Q: The target is a response regulatory domain-containing protein, and the binder is a 63-residue minibinder. How does the starting design sit, given these two sequences?
Target sequence: MKQIAVIEDSPDVNNALTGFCRKLGNDFDVHQFFNRESAEAAIKETNYSLIVLDIELPPEKSAGFGIVYTNVTHHKSPVLVVSGLDQSIYKNVMTQLNVWDYLEKPIDADGQEFISSALRILRARIDIPITQTPDLVMHDSSTGKVTYDGKPLNLPQTAKLILMRTYERRGKYVAYEDYYDLVKTGRSPESIRQHVKTIRVALVEAGVGAEHVVVIRMKGVQWQD
Starting binder sequence: MKEEKNEEAERAKRRVEEILSSKTEEAKEFREIYEWIRKILRVQGKNPLKVYKIFLELYKYLQ

A: The binder's second and third helices lie against the target, while its first makes no listed contact. From helix 2, Ile33, Trp36, Ile37, Ile40 and Val43 cover a greasy patch on the target that includes Phe65, Val68, Tyr69, Val72 and Leu97. From helix 3, Ile54, Glu57, Leu58 and Tyr61 reach the target's helix around Ile89, Tyr90, Val93 and Gln96. Between the helices, the side chains of Gln44 and Lys46 hydrogen-bond to the target's backbone at Leu97 and Gln96. Structures and outcomes alike are computed, not measured: each effect rests on how a structure prediction model rates the interface.

Q: If we introduced K39N, V43K and I54L together, should we expect the binder to improve?

A: No, expect a large decline; the baseline stays as it is. Lys39 touches the target's Tyr69, Val43 sits against Tyr69, Val72 and Thr73, and Ile54 meets Gln96. With the mutations, the model no longer places the binder confidently, so the new contacts are unknown. One likely factor is V43K, which puts a charge where a greasy side chain was, but the three are not separated.

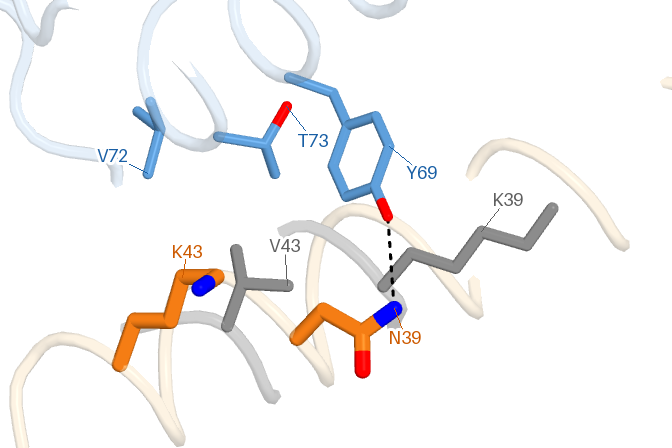
Candidate with K39N and V43K, near the target's Tyr69, Val72 and Thr73; old side chains are gray, new ones orange and target residues blue. Only one of the repeated predictions is pictured each time, with dashes for its possible hydrogen bonds; the text goes by what most predictions agree on, which may be fewer bonds.

Q: Does the combination I40T, K50N and L62S render the binder less effective at binding the target?

A: No, it is predicted to be more effective, and all three mutations join the baseline. Ile40 touches the target's Val68, Tyr69 and Leu97; Thr40 keeps only Leu97. Position 50, at the start of helix 3, has little contact before and none steady after. Leu62's backbone hydrogen bond to the target's Lys61 is lost. The binder also shifts, bringing Ile37 onto Phe65 and Ile54 onto Val93. Those new greasy contacts may help, but no single mutation can claim the gain.

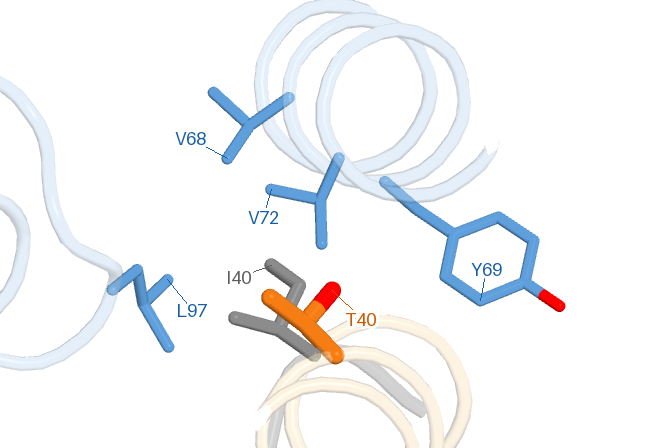
Candidate with I40T, near the target's Val68, Tyr69, Val72 and Leu97.

Q: Thinking about L41S, V43A and K46R for the binder. Worth it?

A: Probably not; binding is predicted to fall sharply, and the baseline is kept. Leu41 rests on the target's Leu97, Val43 on Tyr69 and Thr73, and Lys46, in the loop, hydrogen-bonds to Gln96's backbone and to Asn98. No reliable placement survives. Serine and alanine are both smaller than what they replace, so lost greasy surface is a plausible cause, though K46R could also contribute.

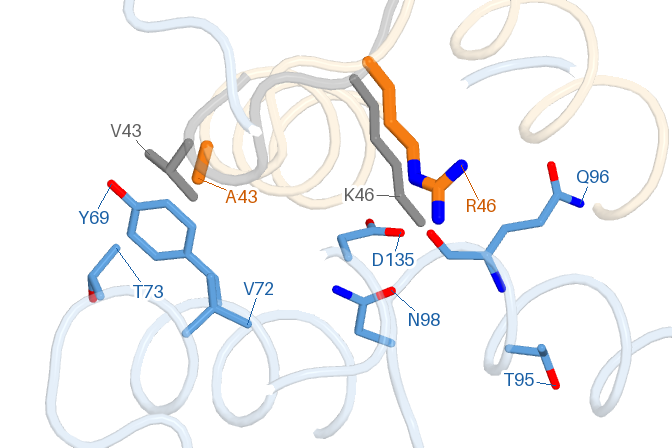
Candidate with V43A and K46R, near target residues including Tyr69, Val72, Gln96 and Asn98.

Q: Were the binder to carry E29S, K39N and L58V, how would it fare against the target relative to the baseline?

A: Likely worse, by a plain margin, so none is carried forward. Ser29 still touches the target's Lys61, and Asn39 still touches Tyr69. The clearest change is on helix 3: Leu58 reaches Phe65, Tyr90 and Val93, while Val58 keeps only Phe65. Valine's shorter side chain probably covers less of that pocket. Elsewhere, the binder's Glu32 comes close to the target's Glu60, a like charge, so L58V cannot take all the blame.

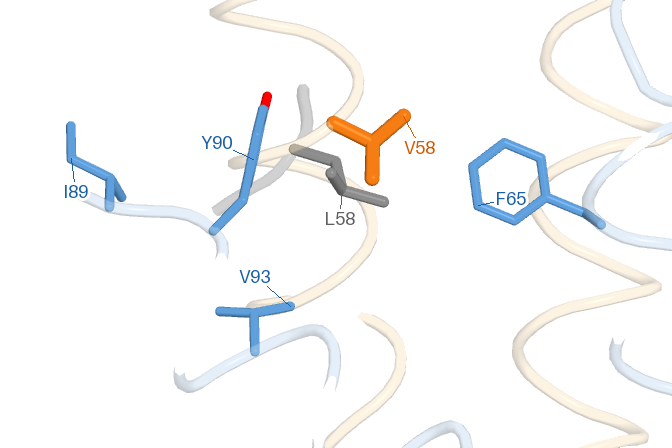
Candidate with L58V, near the target's Phe65, Ile89, Tyr90 and Val93.

Q: Indicate whether L41Y raises, lowers or preserves binding to the target.

A: It lowers it, by a large predicted margin, and the baseline keeps Leu41. This leucine on helix 2 lies against the target's Leu97. With tyrosine there, the model loses confidence in the whole placement. Tyrosine is bulkier and carries a polar hydroxyl, so it may not fit where leucine does. Here the mutation is alone, so the loss belongs to it.

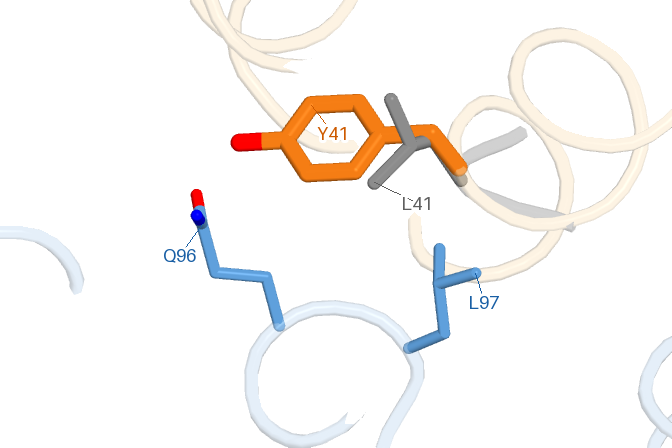
Candidate with L41Y, near the target's Gln96 and Leu97.

Q: Relative to the baseline, is the Q44H variant a tighter or a looser binder of the target?

A: Looser, and by a lot, according to the prediction; Gln44 stays. At the end of helix 2, its side chain hydrogen-bonds to the backbone of the target's Leu97 and also touches Leu97 and Asn98. No trustworthy pose remains with histidine. A rigid ring in place of a flexible amide may fail to keep that hydrogen bond.

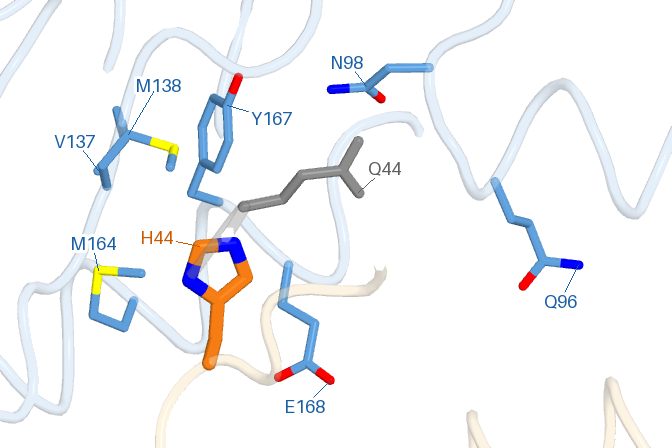
Candidate with Q44H, near target residues including Gln96, Asn98, Tyr167 and Glu168.

Q: If we introduced I33T, K39R and T40V, should we expect the binder to improve?

A: No, expect a plain decline, and the baseline is unchanged. Val40 regains the target's Val68 and Tyr69 while keeping Leu97, and Arg39 still touches Tyr69. At position 33, though, isoleucine covers Lys61, Ser62 and Phe65, and threonine holds only Phe65. That smaller, more polar side chain may cost more than Val40 recovers, but the trial cannot prove it.

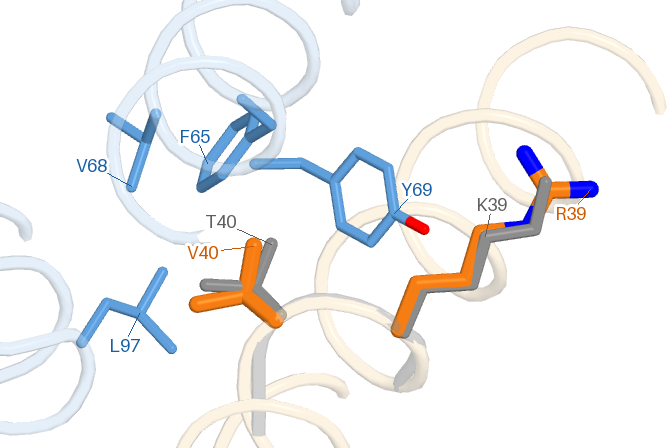
Candidate with K39R and T40V, near the target's Phe65, Val68, Tyr69 and Leu97.

Q: Does pairing Q44R with N50L render the binder less effective at binding the target?

A: Yes, much less effective in the prediction, so both are dropped. Gln44 holds the backbone of the target's Leu97, whereas Asn50 has no steady contact to lose. The pose again becomes unreliable. Arginine is longer than glutamine and charged, so it may not settle into the same spot, though N50L's share is unknown.

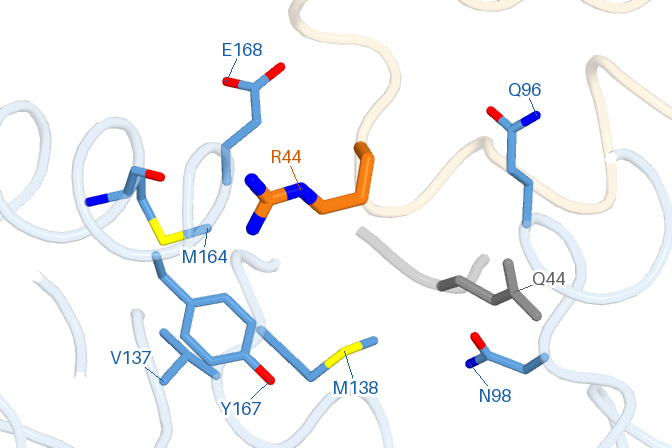
Candidate with Q44R, near target residues including Gln96, Asn98, Tyr167 and Glu168.

Q: Thinking about K39Y for the binder. Worth it?

A: Probably not; binding is predicted to fall by a plain amount, and Lys39 remains. Lysine touches the target's Tyr69 from helix 2, and so does tyrosine. The contacts therefore don't explain the loss, even with this mutation tested alone.

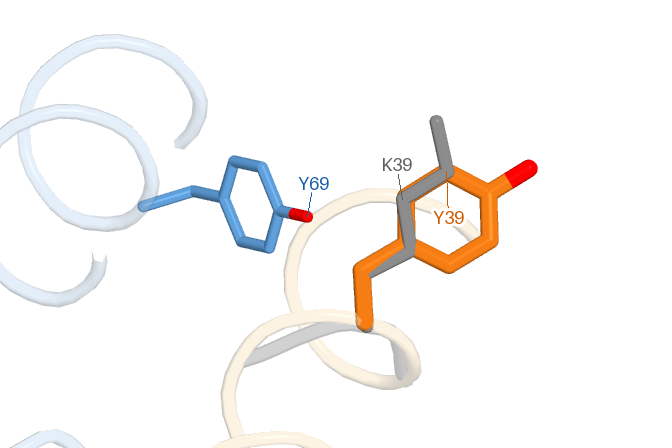
Candidate with K39Y, near the target's Tyr69.

Q: Were the binder to carry E32T, I54F and L58N, how would it fare against the target relative to the baseline?

A: Likely worse, by a plain margin; the baseline stands. Glu32 hydrogen-bonds to the target's Ser62, a link that threonine loses. Phe54 keeps Val93 but not Gln96. Asn58 gives up Phe65, Tyr90 and Val93, leaving only a faint touch on Ile89. The binder shifts too, and its Tyr61 loses Asp86 and Tyr90. Polar asparagine is probably a poor match for a greasy pocket, but the three mutations are not separated.

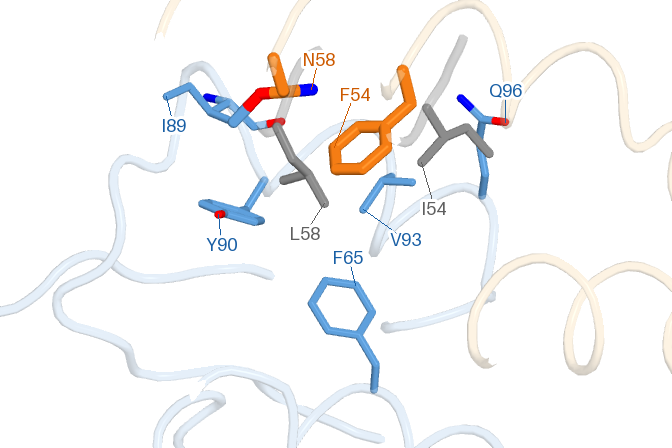
Candidate with I54F and L58N, near the target's Phe65, Ile89, Tyr90, Val93 and Gln96.

Q: Indicate whether K2R raises, lowers or preserves binding to the target.

A: It preserves it, as far as the prediction can tell, and the baseline keeps Lys2. Position 2 is on helix 1 and has no steady target contact with either residue. The positive charge is also unchanged, so little difference is expected.

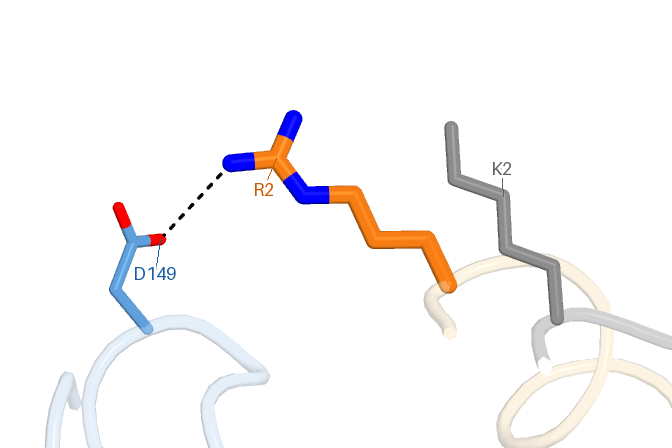
Candidate with K2R, near the target's Asp149.

Q: Relative to the baseline, is the variant with E29K and L41F a tighter or a looser binder of the target?

A: Looser, by a large predicted margin, and neither mutation is kept. Glu29 sits against the target's Lys61, and Leu41 against Leu97. The model finds no dependable placement. Lys29 would set positive charge beside positive charge, a likely penalty, while Phe41 is bulkier than leucine. The two effects cannot be told apart.

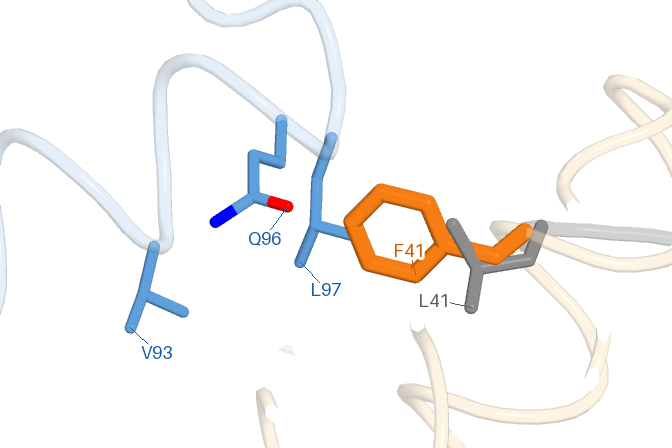
Candidate with L41F, near the target's Val93, Gln96 and Leu97.

Q: If we introduced W36Y and Y61K, should we expect the binder to improve?

A: Yes, improvement is expected, and both mutations enter the baseline. On helix 2, Tyr36 keeps Trp36's contacts with the target's Phe65, Gly66 and Tyr69, then adds Ser62 and a hydrogen bond to the target's Arg36. On helix 3, Lys61 gives up Tyr90 but forms a salt bridge with Asp86. Keeping an aromatic ring while adding polar partners may explain the gain, which the two mutations share.

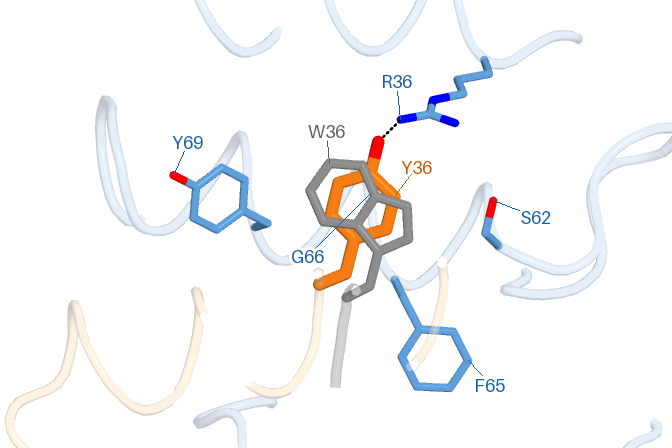
Candidate with W36Y, near the target's Arg36, Ser62, Phe65, Gly66 and Tyr69.

Q: Does I37W with K61L render the binder less effective at binding the target?

A: Yes, far less effective in the prediction, and the baseline keeps Ile37 and Lys61. Ile37 lies between the target's Phe65 and Leu97, and Lys61 pairs with Asp86, which uncharged leucine cannot do. The placement is no longer reliable. Tryptophan is much larger than isoleucine and may not fit, but either mutation could be responsible.

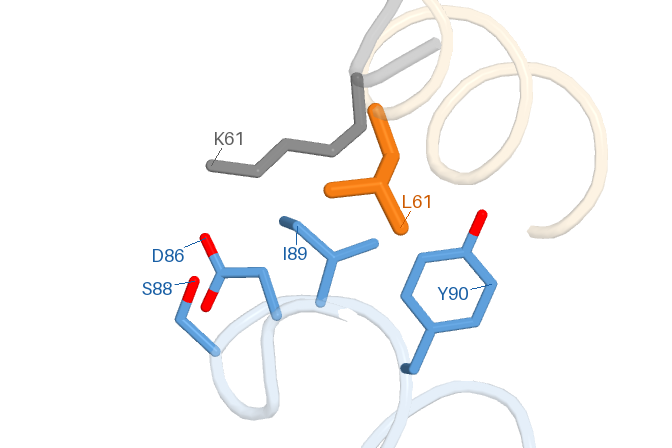
Candidate with K61L, near the target's Asp86, Ser88, Ile89 and Tyr90.

Q: Thinking about L58M for the binder. Worth it?

A: Probably, yes. A plain gain in binding is predicted, and Met58 joins the baseline. Methionine keeps Leu58's contacts with the target's Tyr90 and Val93 but drops Phe65. Nearby, the binder's Ile37 picks up Val93 and Ser62 picks up Ile89, while Lys61 loses its salt bridge with Asp86. Methionine stays greasy but is longer and more flexible, which may suit this pocket. As a single mutation, it earns the credit.

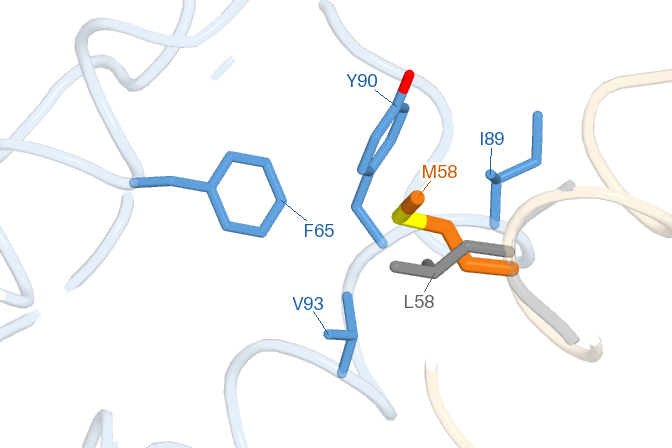
Candidate with L58M, near the target's Phe65, Ile89, Tyr90 and Val93.

Q: Were the binder to carry I54A, how would it fare against the target relative to the baseline?

A: Likely much worse, so Ile54 stays. Alanine still touches the target's Val93 but loses Gln96. The binder shifts, and its Glu57 loses a hydrogen bond to Asn92. Alanine's small side chain probably leaves too little greasy surface here.

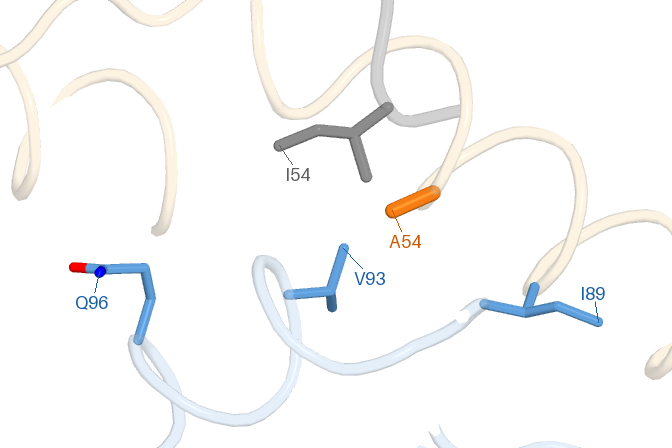
Candidate with I54A, near the target's Ile89, Val93 and Gln96.

Q: Which design is the overall best, and what does it carry?

A: It is the baseline after L58M, with W36Y, I40T, K50N, L58M, Y61K and L62S relative to the start. It is predicted to be far better than the starting design.
Final binder sequence: MKEEKNEEAERAKRRVEEILSSKTEEAKEFREIYEYIRKTLRVQGKNPLNVYKIFLEMYKKSQ

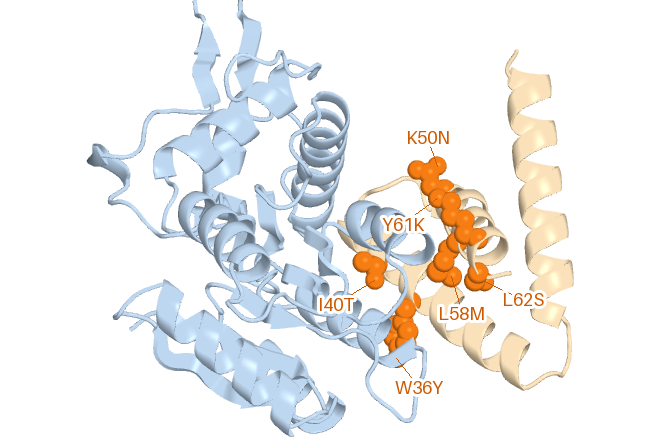
The whole final complex, with the target pale blue, the binder pale orange and the side chains that differ from the start as orange spheres.

Q: What, then, does this target want from a binder?

A: The predictions favor a greasy core with well-placed polar contacts at its edges. Leu41 should stay, facing the target's Leu97: tyrosine alone fails there, and serine and phenylalanine fail in combinations. Ile54 needs its bulk, since alanine alone fails; leucine and phenylalanine also lose, but only alongside other mutations. Position 58 favors a long, flexible, greasy side chain against Tyr90 and Val93. Methionine beats leucine there, while valine and asparagine appear in losing combinations.

Gln44 is the key polar residue, holding Leu97's backbone: histidine alone fails, and arginine fails alongside N50L. Position 36 appears to suit tyrosine, which combines ring contacts with a hydrogen bond to the target's Arg36, though its gain is shared with Y61K. The salt bridge to Asp86 looks dispensable, because the design improves with L58M even as that bridge disappears.

Lys39 is best left alone, although the contacts don't say why. Less certain, because the evidence comes from combinations, is the advice to keep Ile33, Ile37 and Val43 greasy and similar in size, and to avoid positive charge at position 29, beside the target's Lys61.